The target is a DUF6894 domain-containing protein from Rhizobium.

Target sequence: MKRYFFHVRNGPIFFQDLEGSIVKDLEAAIDEAQRSVKEIVADSTASGKPIGGQQFEIVDEAGIVWAIIQFKAFIPHSGAEALEWI

Starting nanobody, numbered sequentially along the chain: QVQLVESGGGLVQAGGSLRLACIASGRTLSNYVMAWFRQAPGKEREFVAAIMWSRSLRYYGESVKGRFTISRDNAKNTVYLQMNRLKPEDTAVYFCAADRLGGMSDEDLSEAEFWGQGTQVTVSS

This is the structural model for those sequences.
Amino acid sequence: MKRYFFHVRNGPIFFQDLEGSIVKDLEAAIDEAQRSVKEIVADSTASGKPIGGQQFEIVDEAGIVWAIIQFKAFIPHSGAEALEWI
Amino acid sequence: QVQLVESGGGLVQAGGSLRLACIASGRTLSNYVMAWFRQAPGKEREFVAAIMWSRSLRYYGESVKGRFTISRDNAKNTVYLQMNRLKPEDTAVYFCAADRLGGMSDEDLSEAEFWGQGTQVTVSS
């Protein structure tokens, strides 16, 4: 079990996770962040809000960045891909 | 609709403390960013602090970092701004704002979907 911090960066805007979360390992931390991004992107898409340059930064207690997960990587190809395949 | 009501403003001496509250009504804000902005007479509106509702992630403006703490009470649909070591330059009308999480572009923070009417904070020297 390790504590990881899930900061959110959007250009000059940096949301700090001051509490962190205790998870099994780095893989578990990445999985949690990816699930959170999928929910955020789905909500933003449903409400018509654009996804910008937001990203999670997964950081340990020593302040070392272990992973960066960009929100825009989780924007699905809606209807347009289906049309292209037909 | 969401309505935001600020409270807790007032007059305080430099070095003092105040706690602002922003009570949201109308619906659950689980996917929102809640923020505080301030505006002094003749100045541009300045970002103070923000908190993501769902993850307790916090962001502070440089002029208040280390002195102000943003927090939330999800059960009361309320966001707090604890202001410590107040300076005369903190004198302003403080506004609560709310916008959806996916709209966290730089422009979106200053053009939030919902705004309160403001509460005056005056810090005397």

Every structure and binding outcome here comes from prediction, not measurement.

Does L57D weaken or strengthen the binder's predicted association with the target? It strengthens it greatly, and this variant becomes the incumbent. In CDR2, the leucine lies against target V8, F15 and D17. The aspartate keeps F15 and D17 and trades V8 for Q16, despite the like charge on D17. Binder R55 leaves target E32 and S36 for a salt bridge with D17, while binder S56 reaches target E19 and binder G102 pairs its backbone with target G52. The benefit may come from a compact side chain letting the loops settle differently.

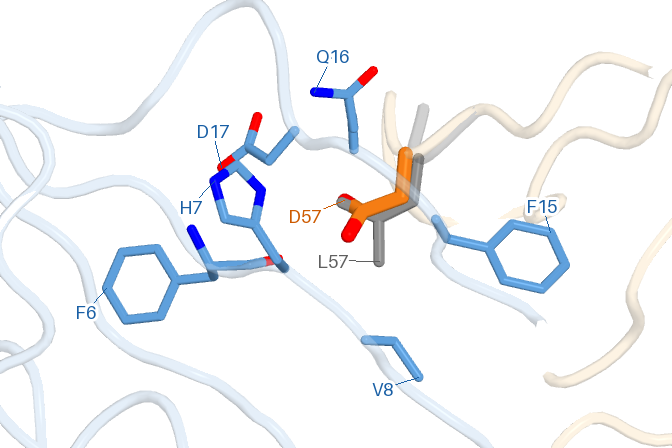
L57D beside target V8, F15, Q16 and D17, with the old side chain gray, the new one orange and the target blue. Only one of the repeated predictions is pictured each time, with dashes for its possible hydrogen bonds; the description keeps to bonds found in a majority of the models.

Does L101T make this a better binder? No, the prediction is for a far worse one. This CDR3 leucine rests on target I40 and F71, and its backbone hydrogen-bonds to target Q54. With threonine, no reliable complex emerges. A polar side chain that branches close to the backbone may be a poor fit for this hydrophobic spot.

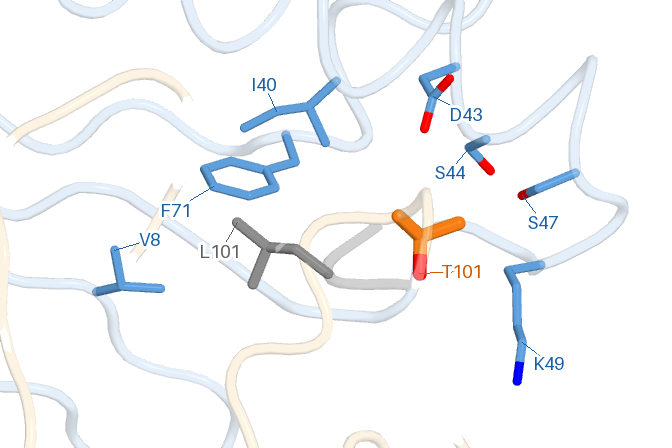
L101T near target I40 and F71.

Are D57P, R100N and E113R together a gain, a loss or a wash? A large predicted loss. P57 holds target F15 and D17 but not Q16. In CDR3, N100 replaces arginine's salt bridge to target D43 with hydrogen bonds, and position 113 only grazes the target either way. Binder R58 gains a salt bridge to target E19, but binder R55, G102 and M104 lose their bonds to target D17, G52 and N10. The blame cannot be assigned to one replacement.

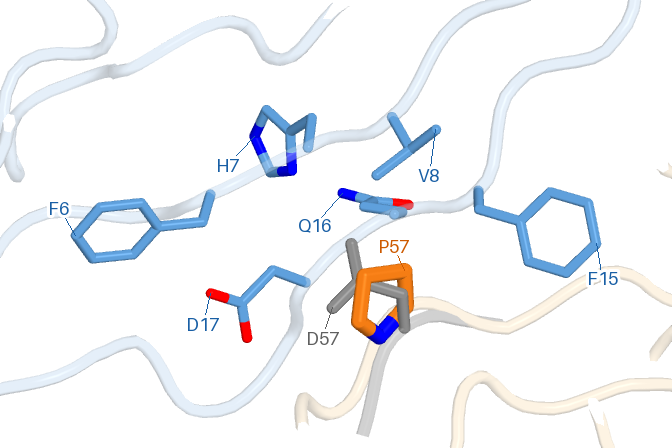
D57P beside target F15, Q16 and D17.

Is D57Q good or bad news for binding? Bad news: predicted binding suffers. Glutamine keeps the contacts with target F15, Q16 and D17, removes the charge repulsion and adds a hydrogen bond to the backbone of target F6. Yet binder R55 loses both its salt bridge to D17 and its contact with target F56. The longer side chain may disturb that neighbor enough to outweigh its own gains.

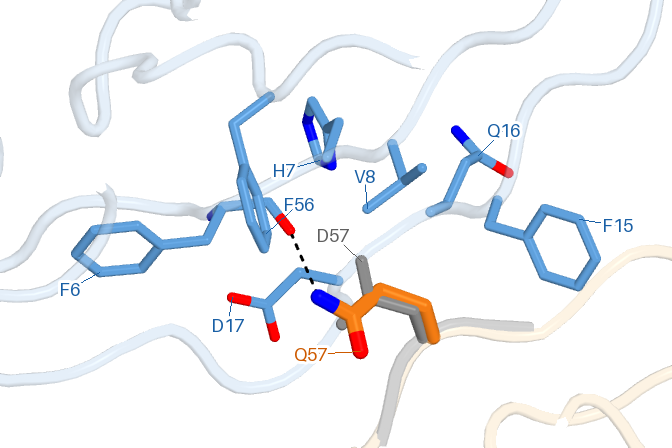
D57Q among target F6, F15, D17 and F56.

Does M104Q weaken or strengthen the modelled association? It weakens it sharply. The CDR3 methionine lies on target F15 and Q54 and bonds through its backbone to target N10. Glutamine merely brushes target P50 and G52, and binder S105 also loses its bond to N10. Since the two side chains are similar in length, methionine's nonpolar character is probably what suits the aromatic ring of F15.

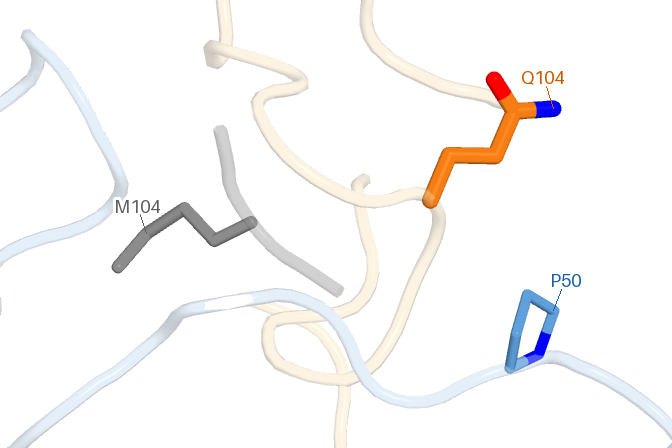
M104Q near target P50, with the old binder laid onto the new pose.

Does D106L improve the binder? No, it is predicted to be about the same, so the incumbent stays. The aspartate hardly meets the target from its place in CDR3, whereas leucine settles against target I13. Meanwhile binder M104 slips off target Q54, and binder S105 loses its bond to target N10. The new hydrophobic contact may simply offset those losses.

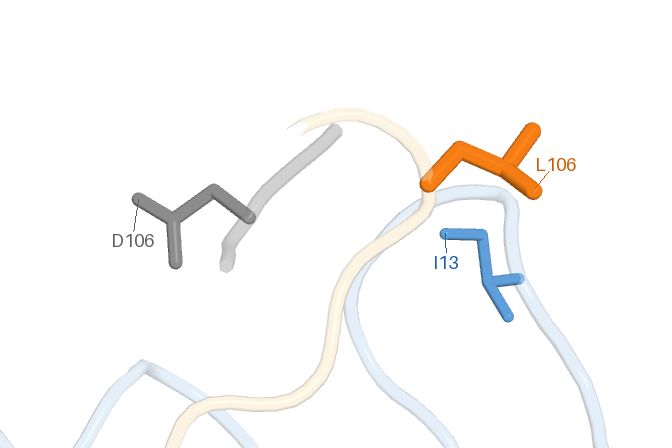
D106L beside target I13, with the old binder laid onto the new pose.

Do Y59F, R100K and S105R add up to a gain, a loss or a wash? A heavy predicted loss, with no dependable binding pose. In the incumbent, Y59 of CDR2 covers target I13, F14 and F15, R100 bonds to target D43 and S47, and the S105 backbone bonds to target N10. The variant removes a hydroxyl, shortens a positive side chain and adds a bulky charge at once, so the cause stays open.

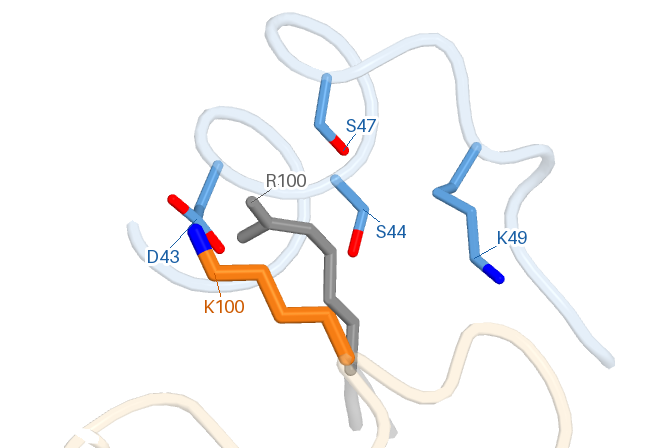
R100K near target D43, S44, S47 and K49, with the variant laid onto the earlier design's pose.

What is the news for binding with V33A, G102P and G103S? Very bad, in the prediction: the binder finds no convincing placement. V33 in CDR1 normally touches target F15, the G102 backbone bonds to target G52 and Q54, and G103 skims the surface nearby. Proline lacks a backbone NH, and replacing both glycines restricts how CDR3 can bend. Either could matter, as could the smaller side chain at 33.

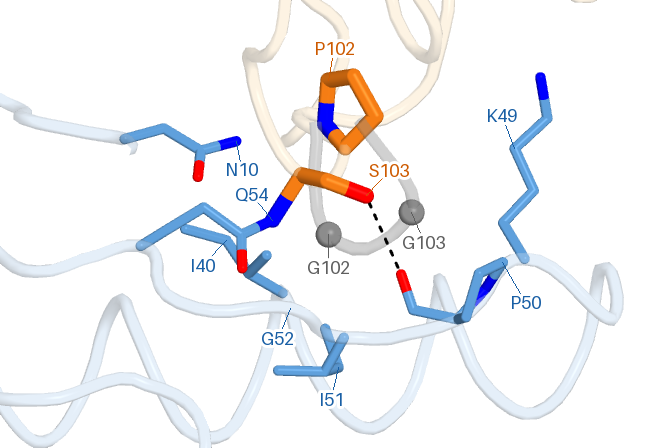
G102P and G103S near target P50, G52 and Q54.

Does M104S weaken or strengthen the association? It weakens it greatly in the model, leaving no trustworthy pose. Serine is too short and polar to reproduce methionine's packing on target F15 and Q54. Together with M104Q, this suggests that the position needs a sizable nonpolar side chain, which may also hold its backbone against target N10.

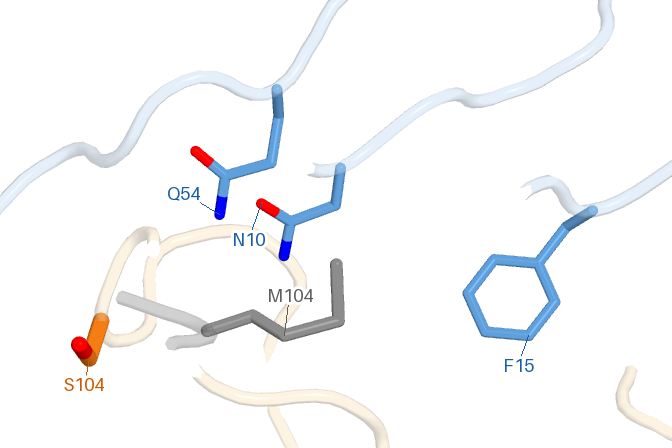
M104S near target N10, F15 and Q54.

Does R100T make for a better binder? No, a worse one is predicted. Arginine reaches a target helix to form a salt bridge with D43 and a hydrogen bond with S47, both of which threonine barely reaches. Binder N31 picks up a bond to D43, but binder G102, M104 and S105 lose contacts with target G52, Q54 and N10. The long, charged side chain seems to help anchor the rest of CDR3.

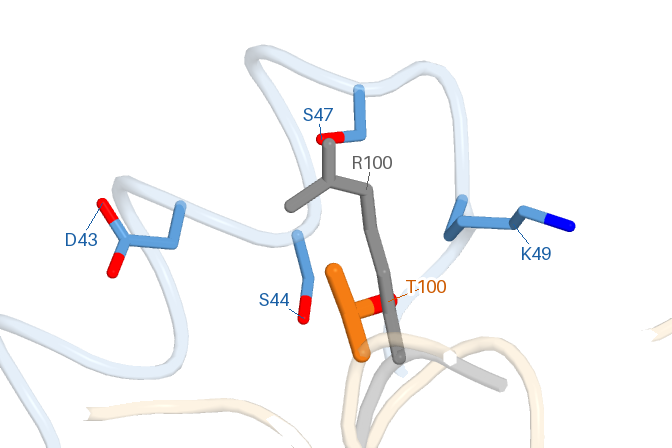
R100T near target D43, S44, S47 and K49.

Is D57Y a gain, a loss or a wash? A large computed loss. Where aspartate fits against target F15, Q16 and D17, tyrosine yields no credible complex. Leucine, glutamine and tyrosine are all larger than aspartate and all fare worse, which points to limited room at this position.

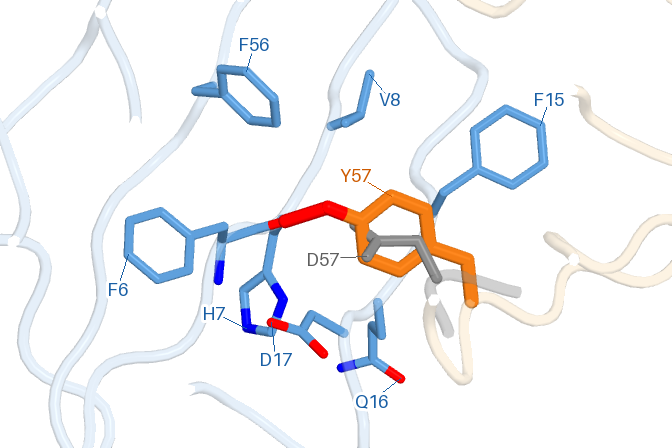
D57Y among target F6, V8, F15, Q16 and D17.

Is R58H good or bad news for binding? Bad news, as predicted binding falls. Histidine preserves this CDR2 position's backbone pairing with target Q16 and adds contact with target L18. Binder R55 gains a salt bridge to target E32, while binder M104 loses its bond to target N10. That distant loss may count, but the contacts do not clearly explain the result.

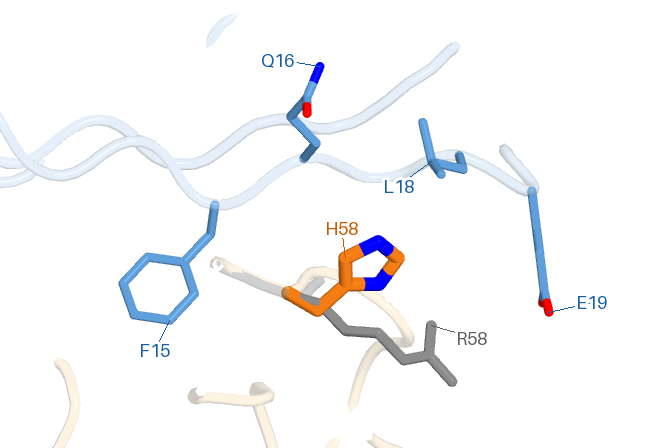
R58H beside target Q16, L18 and E19.

Do R55F, D57P and R58T weaken or strengthen the association? They strengthen it greatly in the prediction, making this variant the incumbent. F55 gives up arginine's bonds to target D17 and the F6 backbone, and nestles among target F6, E32, A33 and F56. P57 keeps target F15, Q16 and D17 without a like charge. T58 retains the backbone pairing with Q16 and adds another hydrogen bond to that backbone. Binder S54 also bonds to target S36, though binder S56, Y59 and S105 lose contacts with target E19, F14 and N10.

Aromatic packing, a compact proline and an extra hydrogen bond are all plausible contributors, and none is isolated. Proline at 57 also appears in an earlier losing combination, so its companions evidently matter.

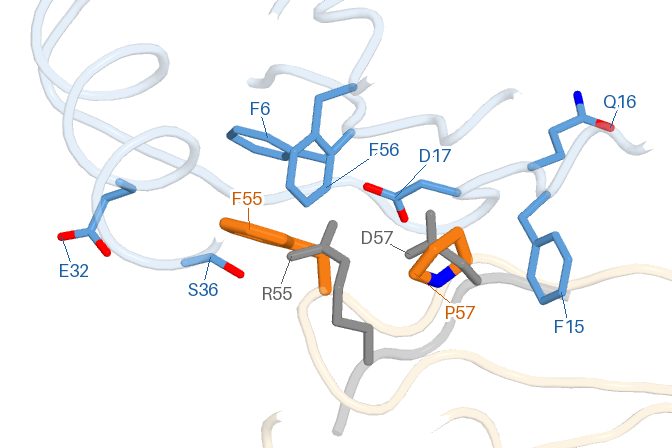
D57P and R55F among target F6, F15, D17, E32 and F56.

Do T58E, Y59R and R100S make this a better binder? No, the computed result is worse. E58 keeps the backbone pairing with target Q16 and touches target L18, but lacks threonine's extra hydrogen bond. R59 lies on target I13 and F15 as tyrosine does, and binder S105 now meets I13 too. S100 gives up the bonds to target D43 and S47. That echoes R100T, although the other replacements may share the cost.

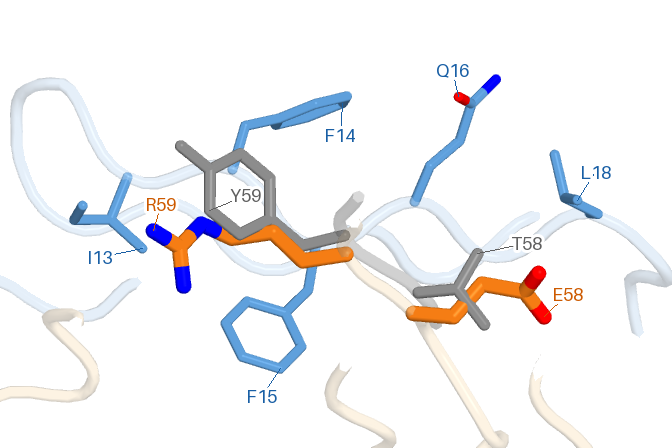
T58E and Y59R along target I13, F15, Q16 and L18.

Is E113R on its own a gain, a loss or a wash? A predicted wash, and it is not kept. The glutamate only grazes target K49, while arginine hydrogen-bonds to the backbone of target S47. Binder N31 and R100 add contacts with target D43, but binder L101 loses its bond to target Q54. This position at the edge of the interface appears to tolerate either charge.

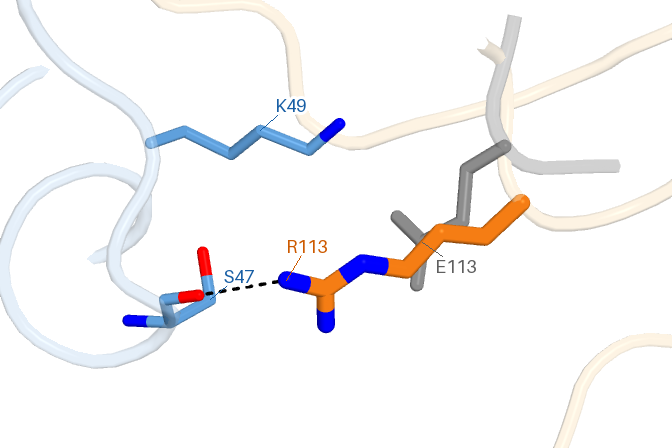
E113R near target S47 and K49.

What does L101A mean for binding? Good news: predicted binding rises, and the variant becomes the incumbent. Alanine keeps leucine's contact with target I40 and its backbone bond to target Q54, while binder G102 gains a backbone bond to target S44. A smaller side chain may let CDR3 sit closer to the helix. Threonine's poor showing, though in an earlier incumbent, therefore probably reflects polarity or branching more than lost bulk.

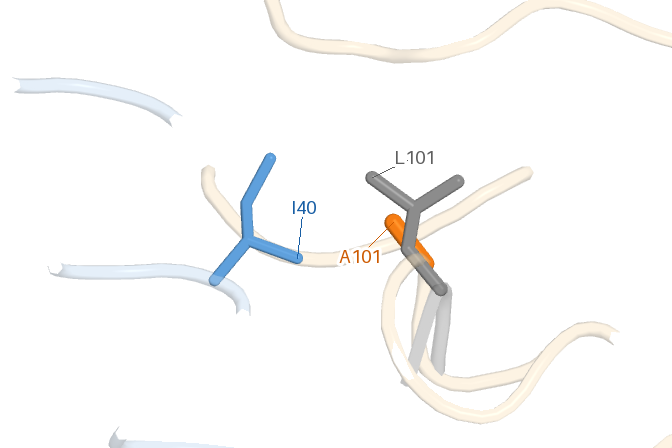
L101A beside target I40.

Do P57R, Y59F and G102N weaken or strengthen the association? They weaken it severely in the model, and no reliable pose remains. Arginine puts a long side chain where proline fits against target F15, Q16 and D17. Phenylalanine removes a hydroxyl from the ring lying on target I13 and F15. Asparagine adds a side chain where glycine's backbone bonds to target S44 and G52. Crowding at 57 or 102 is plausible, but the effects cannot be separated.

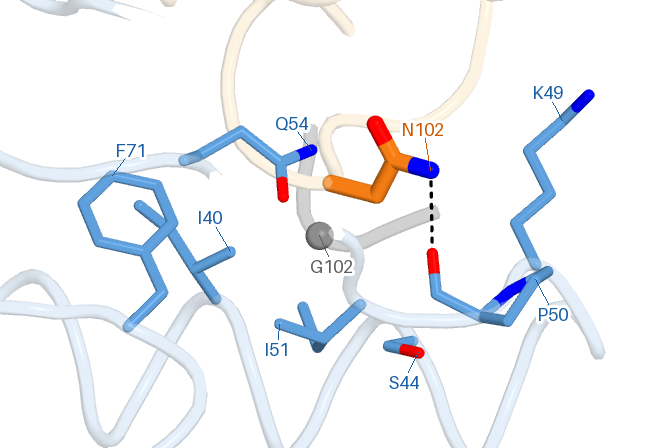
G102N among target I40, S44, I51 and Q54.

The best design overall carries R55F, L57P, R58T and L101A. It has a confidently modelled interface and is predicted to bind far better than the start.

Its sequence: QVQLVESGGGLVQAGGSLRLACIASGRTLSNYVMAWFRQAPGKEREFVAAIMWSFSPTYYGESVKGRFTISRDNAKNTVYLQMNRLKPEDTAVYFCAADRAGGMSDEDLSEAEFWGQGTQVTVSS

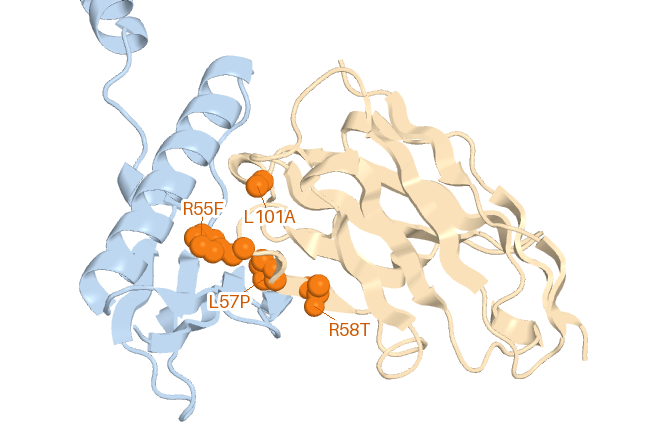
The whole final complex, with the target pale blue, the binder pale orange and the side chains that differ from the start as orange spheres.

The predictions favor a binder that covers target F15 with nonpolar groups and bonds to the backbone around it. Binder V33, A50, P57, Y59 and M104 all meet F15. In CDR2, the favored combination is phenylalanine at 55 against target F6 and F56, a compact residue at 57, and threonine at 58 bonding to the backbone of target Q16. In CDR3, it is arginine at 100 for target D43 and S47, alanine at 101 against target I40, and methionine at 104, with binder D99 pairing with target K49. Glycine at 102 bonds to target S44 and G52, though its replacements are seen only in combinations.

The predictions argue against long or bulky side chains at binder position 57, short polar ones at 100, threonine at 101 and polar ones at 104. The replacements at 106 and 113 bring little, and a new local contact is a poor guide when contacts elsewhere in the loops give way.